# Side-chain changes in a minibinder against a DUF2383 protein

The target is a DUF2383 domain-containing protein from Cytophagales, and the sequence may represent just one domain.

Target sequence: MEAKATQALVNELIETLKDGQKGYAEAMTDVEDAQLKDTFKKYAAQRASYITELEDQMFKLDLKPDEESSITGTVHRAWINLKGALTSKDNKSILSECERGEDYAKTAYQTALKAQDLPGTLKTVIEKQYQGVQEAHNNIRAMRDSAK

The starting binder has 78 residues and three helices: SNESAARLREAMAMADKLNLDDLRDARVKTKRILADVQAEKAKTKSPRDSRILQDFIEMLEGVIEYIEKLIREKEAAQ

A model of the two together, with the target as the first chain:
């Protein structure tokens, strides 16, 4: 049955979003520039909102959010945290790490949208979130390219 | 594993770019990450998952060792 596949797919997106939320929250603390802090705060809040939307969809579909991280997710999250710990605290370095995180998120959404037989309302939510992730990625890249 | 060796090389290359203050900060944060992964391994019952986490723990220990080496070198150059 496709319920387990749908559950796994959505839980992977939620874990990706949690990684991004934590990454932006940490980046916000690391920069001194008020505009960058506001941008990172906005994108952390965006990630939190997307998590809630996906959890609501899972609830409506009688699917359970995975309360335990997968082993792959655990290692991935730890690796992202390590790269953040090793990032220079200048604005360009912090933005470059944020962009790499956005590239990962874009790939996760692209993979999810290739799945067959996604429920229609869930697919619509994922498509809208993917558009928002692409916009965030482009803005972060532009800010990085403008940084000294 | 090949994956862990690649991660260690990437982490070392990133650490090479850090100044002394950032290295000291990275040491603290990396030790926290190690403790978190060790805690997850302690909860893990699958032998396969335990080996995956252990492999990552060993990579983190290598990173910490390298950071400490860089700190010693930079302190000696003062």
């Amino acid at each position: 049955m496709e319920a387990k596949a749908t559950q796994a797919l959505v839980n992977e997106l939620i874990e990706t979003l949690k990684d991004g939320q934590k990454g932006y929250a940490e980046a916000m603390t690391d920069v001194e520039d008020a505009q960058l802090k506001d941008t990172f705060k906005k994108y952390a809040a965006q990630r939190a909102s997307y998590i809630t939307e996906l959890e609501d969809q899972m609830f409506k579909l009688d699917l359970k959010p995975d309360e335990e991280s997968s082993i792959t997710g655990t290692v991935h999250r730890a690796w992202i945290n390590l790269k953040g710990a090793l990032t220079s605290k200048d604005n360009k370095s912090i933005l470059s790490e944020c962009e790499r995180g956005e590239d990962y998120a874009k790939t996760a959404y692209q993979t999810a949208l290739k799945a067959q037989d996604l429920p229609g309302t869930l697919k619509t939510v994922i498509e809208k979130q993917y558009q928002g992730v692409q916009e965030a990625h482009n803005n972060i890249r532009a800010m990085r390219d403008s940084a000294k | 594993s090949n994956e862990s060796a690649a991660r260690l090389r990437e982490a070392m290359a990133m650490a090479d770019k850090l100044n002394l203050d950032d290295l000291r900060d990275a040491r603290v944060k990396t030790k926290r990450i190690l403790a978190d992964v060790q805690a997850e391994k302690a909860k893990t019952k699958s032998p396969r998952d335990s080996r995956i986490l252990q492999d990552f723990i060993e990579m983190l220990e290598g990173v910490i060792e390298y950071i400490e080496k860089l700190i010693r070198e930079k302190e000696a150059a003062q």

The target's site combines a largely nonpolar helical stretch, from I71 to L86, with neighbouring loops and the charged helical residues E15, K22, E26 and D30. All structures and binding effects described here are computed, not measured. Each round modifies the parent, the best design so far. Residues belong to the binder unless assigned to the target.

## Round 1

Predicted binding after D25→S + T44→V + M59→Y is on par with the parent's. Serine in helix 2 gives up the salt bridge to target K89, while E10 trades contact with target W79 for a salt bridge to target K83, possibly compensating. Tyrosine in helix 3 covers target W79 and L82 as methionine does, and loop position 44 makes no lasting contact. The parent stays.

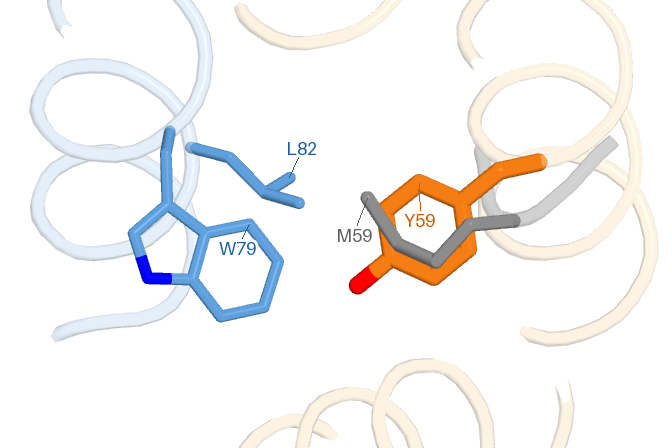
M59→Y beside target W79 and L82, with the old side chain gray, the new one orange and target residues blue. Dashes in these pictures mark polar contacts in a single prediction; the discussion ignores those that don't recur across predictions.

## Round 2

The mutations L8→E + D25→S + E40→K tighten the modelled hold. Lysine in helix 2 keeps the contact with target T74 and, unlike a charged glutamate, can donate a hydrogen bond, here to the backbone of target S69. R32 gains a salt bridge with target E26, although L18 leaves target S88 and V63 leaves target L82. With E8 off the interface and S25 again losing the salt bridge, K40 is a plausible but unisolated cause. This variant becomes the parent.

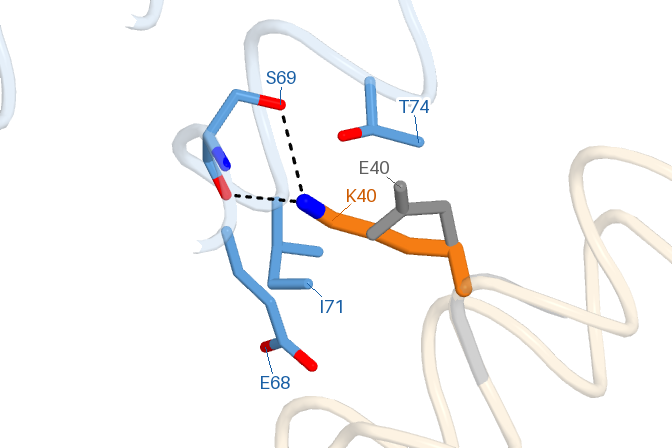
E40→K near target S69 and T74, with the old binder laid onto the new pose.

## Round 3

With M14→D + A15→N + I33→V, the binder is predicted to grip far worse and cannot be reliably placed. In the parent, M14 in helix 1 rests against target K83 and L86, A15 grazes that leucine, and I33 in helix 2 meets target A78, N81 and L82. Adding polarity and shortening side chains probably undermines this nonpolar packing.

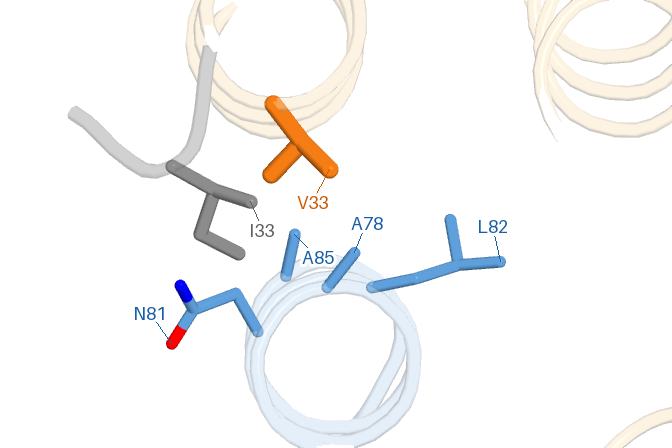
I33→V with target A78, N81, L82 and A85.

## Round 4

M59→Y + E65→A leaves expected binding essentially unchanged. Tyrosine holds target L82 but loses W79, while V63 regains its contact with target L82. Position 65 in helix 3 is off the interface with either residue. Neither mutation is kept.

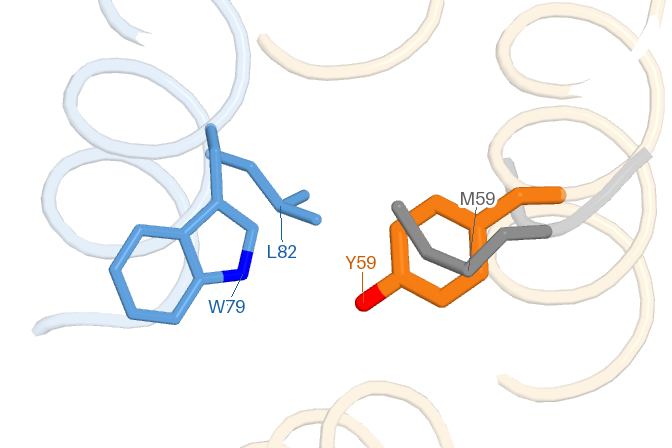
M59→Y beside target W79 and L82.

## Round 5

The variant S4→N + A11→K + M59→Y roughly matches the parent in predicted affinity. Where alanine in helix 1 only brushes target W79, L82 and L86, lysine's long hydrocarbon stem lies against them. Losing the contacts of E10 with target W79 and F56 with target V75 may offset this. Y59 preserves methionine's contacts, and N4 makes no steady ones. The parent stands.

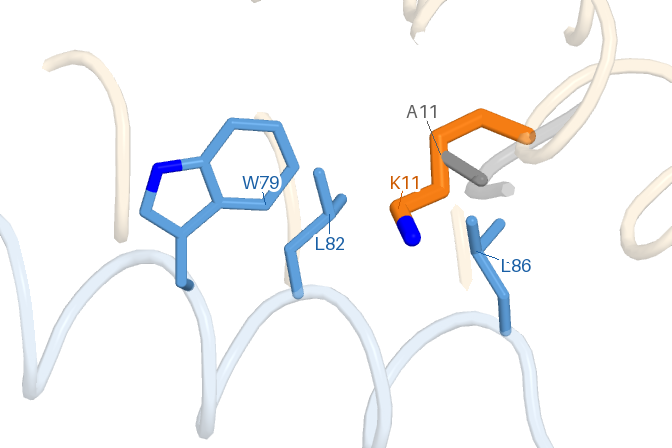
A11→K with target W79, L82 and L86.

## Round 6

Computed binding after R51→Q + I67→L is comparable to the parent's. Both sit in helix 3, with position 51 away from the target. Leucine reaches target L86 more fully than isoleucine, and D22 gains a hydrogen bond to the backbone of target K89. These additions bring no evident benefit and are not retained.

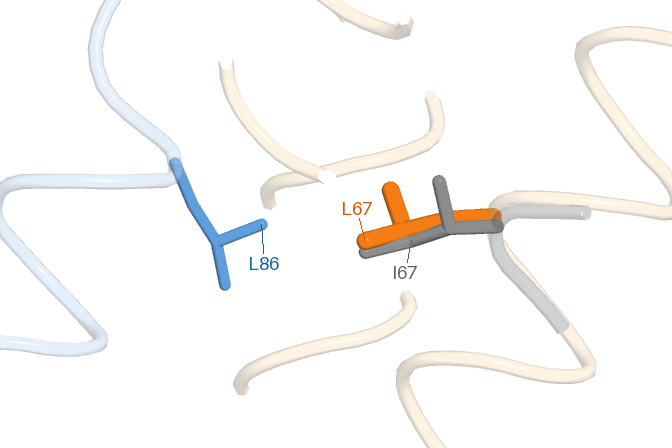
I67→L beside target L86.

## Round 7

The mutations A11→K + K40→R give a tighter predicted hold. K11 again lies along target W79, L82 and L86, and E10 again loses W79, but F56 is unaffected this time. Arginine preserves the hydrogen bond to the backbone of target S69 and the contact with target T74. The added packing may explain the gain, although round 5 cautions against crediting K11 alone. Both mutations enter the parent.

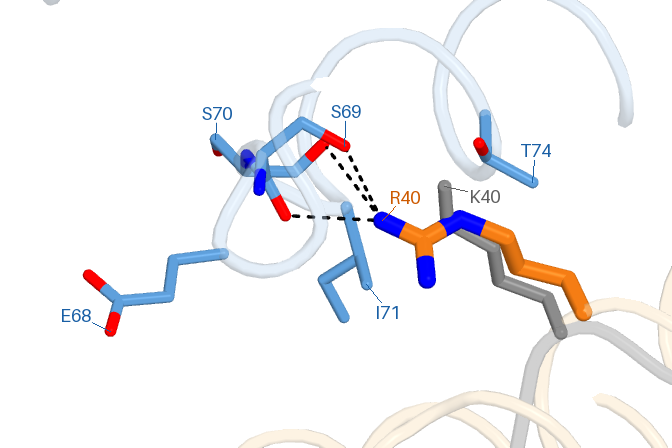
K40→R near target S69, I71 and T74.

## Round 8

With M14→Y + L18→F + I52→Y, the modelled grip is much worse, and no dependable binding mode emerges. The parent's M14 and loop residue L18 both meet target L86, while I52 in helix 3 meets target I71. Rigid aromatic rings may be too bulky for these established contacts.

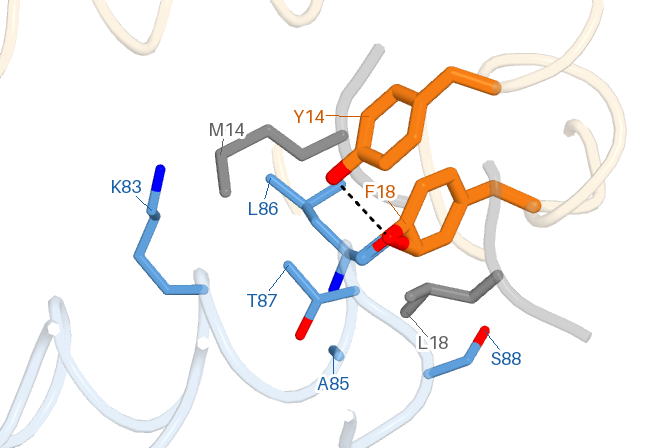
L18→F and M14→Y around target K83, L86 and S88.

## Round 9

T44→V + E65→A makes no appreciable difference to predicted binding. Valine resembles threonine in shape and likewise only skims target I71, while position 65 remains outside the interface. The parent is retained.

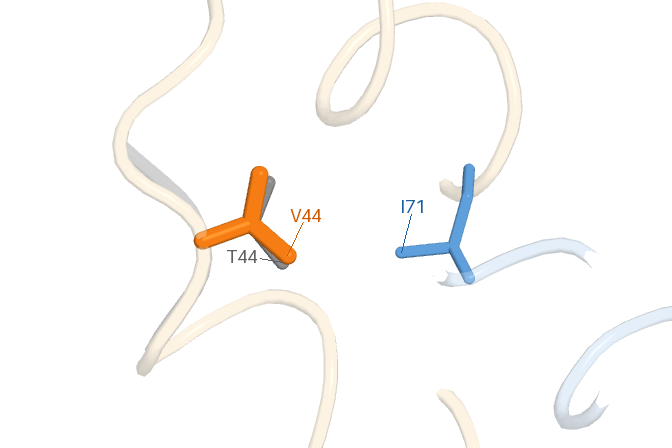
T44→V beside target I71.

## Round 10

The variant S4→N + S25→D + R40→E loses predicted affinity. N4 merely grazes target W79. D25 restores the salt bridge to target K89 but brings its negative charge close to target D30. E40 still touches target T74 but forfeits the hydrogen bond to the backbone of target S69. Either acid could account for the loss, and nothing is carried forward.

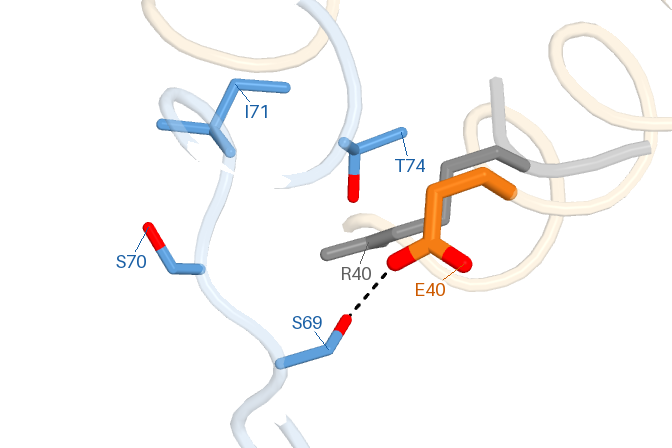
R40→E near target S69 and T74.

## Round 11

Predicted binding after S25→W + T30→W is far worse than the parent's, and the binder's placement is uncertain. In the parent's helix 2, S25 lightly touches target K89 and T30 sits against target L82. Tryptophan probably needs more room than one or both positions offer.

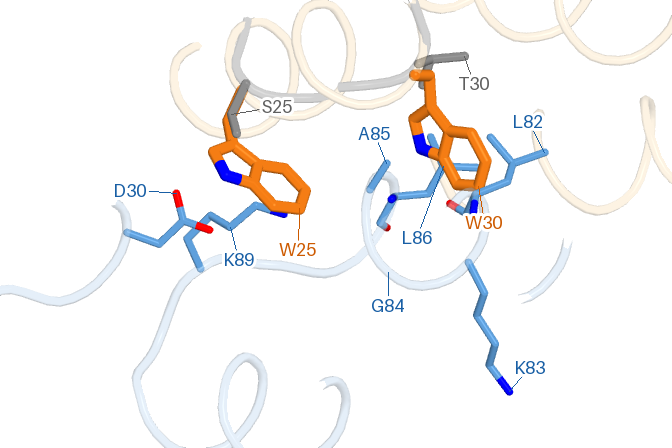
T30→W and S25→W near target D30, L82 and K89, with the variant laid onto the earlier design's pose.

## Round 12

The mutations D36→E + R40→E loosen the computed hold. The longer acid at position 36 in helix 2 keeps the salt bridge with target K22. E40, however, loses the hydrogen bond to target S69 and most of the contact with target T74. Together with round 10, this suggests that glutamate suits position 40 poorly. The parent stays.

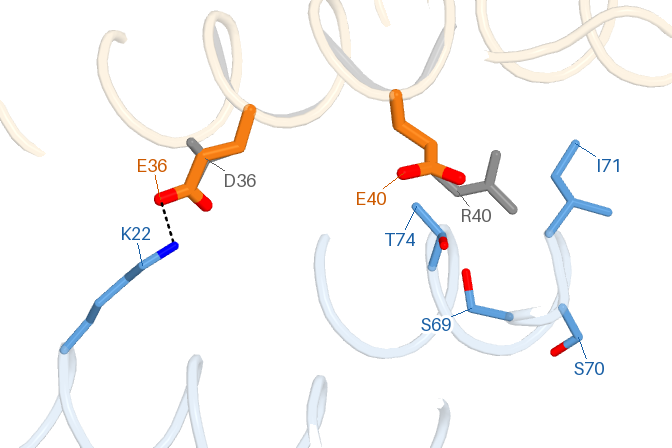
R40→E and D36→E with target K22, S69 and T74.

## Round 13

With R40→K + I52→T, the binder is expected to grip better. Lysine exchanges the hydrogen bond to target S69 for a salt bridge with target E15 and lies against target I71 and T74. The smaller T52 still meets target I71, and loop residue K45 now contacts target E68, forming a backbone hydrogen bond. Because K40 lacked this salt bridge in round 2, the new surroundings, perhaps including T52, probably matter. This variant becomes the parent.

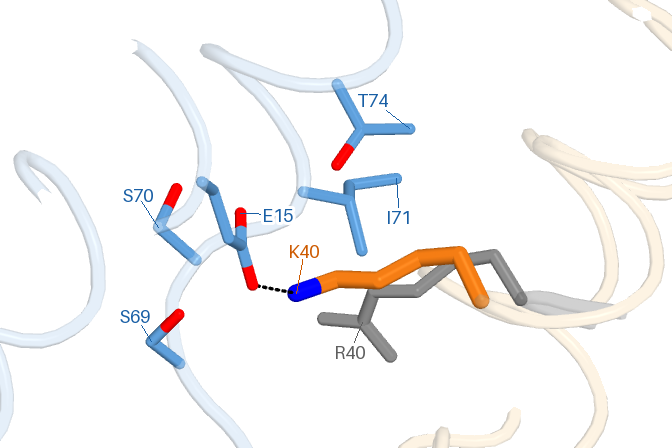
R40→K with target E15, I71 and T74.

## Round 14

A26→V + K43→M + I67→F makes predicted binding much weaker, leaving no trustworthy arrangement of the complex. The original contacts are all light: A26 in helix 2 with target A85 and L86, K43 with target D66 and E68, and I67 with target L86. Crowding around that leucine, or removing a positive charge near the acidic loop, could be responsible.

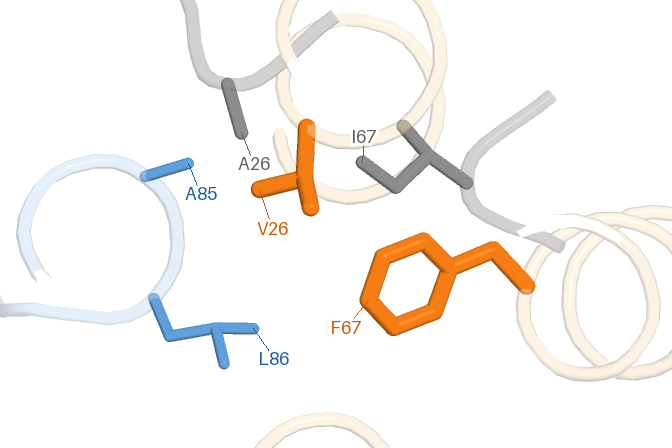
A26→V and I67→F beside target A85 and L86.

## Round 15

The variant D49→I + I67→F suffers a large predicted loss of affinity and cannot be positioned with confidence. D49 in helix 3 touches target I71, so isoleucine might seem a suitable replacement. F67 recurs from round 14, making its bulk a suspect, particularly as leucine is tolerated there, but I49 may also contribute.

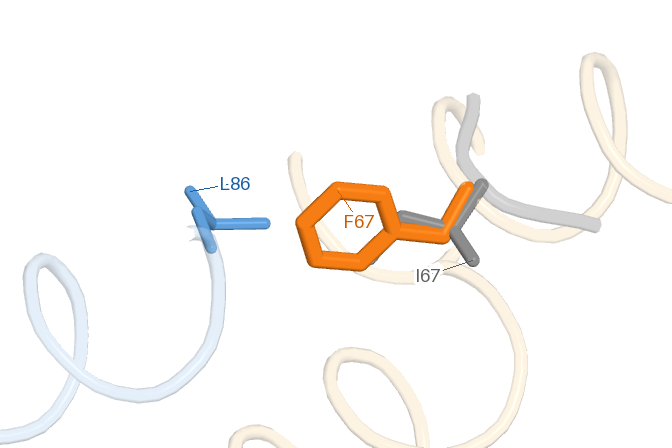
I67→F near target L86, with the variant laid onto the earlier design's pose.

## Round 16

Modelled binding after M14→V + S25→E is far worse than the parent's. The shorter valine keeps target L86 but no longer reaches target K83. Glutamate gives up serine's contact with target K89 and approaches the like charge of target D30. K45 also loses its interactions with target E68. Reduced packing and repulsion may both contribute, and the parent stands.

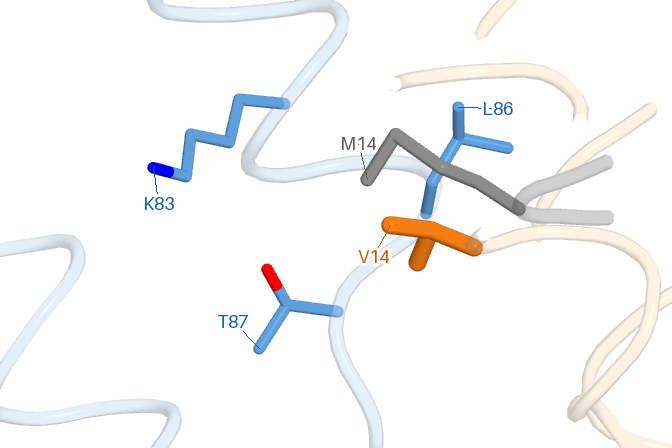
M14→V with target K83, L86 and T87.

## What the predictions favor

The best design comes from round 13. It carries L8→E + A11→K + D25→S + E40→K + I52→T and is predicted to bind far better than the starting design, with a confidently modelled interface.

Final sequence: SNESAAREREKMAMADKLNLDDLRSARVKTKRILADVQAKKAKTKSPRDSRTLQDFIEMLEGVIEYIEKLIREKEAAQ

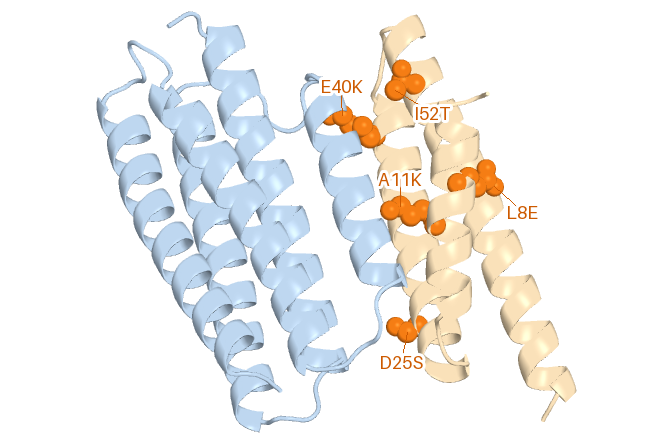
The final complex, with the target pale blue, the binder pale orange and side chains that differ from the start as orange spheres.

No mutation is tested alone, so individual preferences remain inferences. The predictions favor nonpolar cover for target A78, W79, L82 and L86, supplied by M14, L18, I33, F56, M59, L60 and the stem of K11. D49, T52 and L53 surround target I71. At the polar margin, they favor lysine or arginine at position 40 and a small neutral residue at 25. They also retain complementary charges, with D36 facing target K22, R32 facing target E26 and K29 facing target D30.

The predictions argue against acids at positions 25 and 40, and against replacing M14, since every variant that does so fares far worse. Tyrosine is tolerated at 59, but aromatic rings at 14, 18, 25, 30, 52 and 67 appear only in variants with large predicted losses and are best avoided.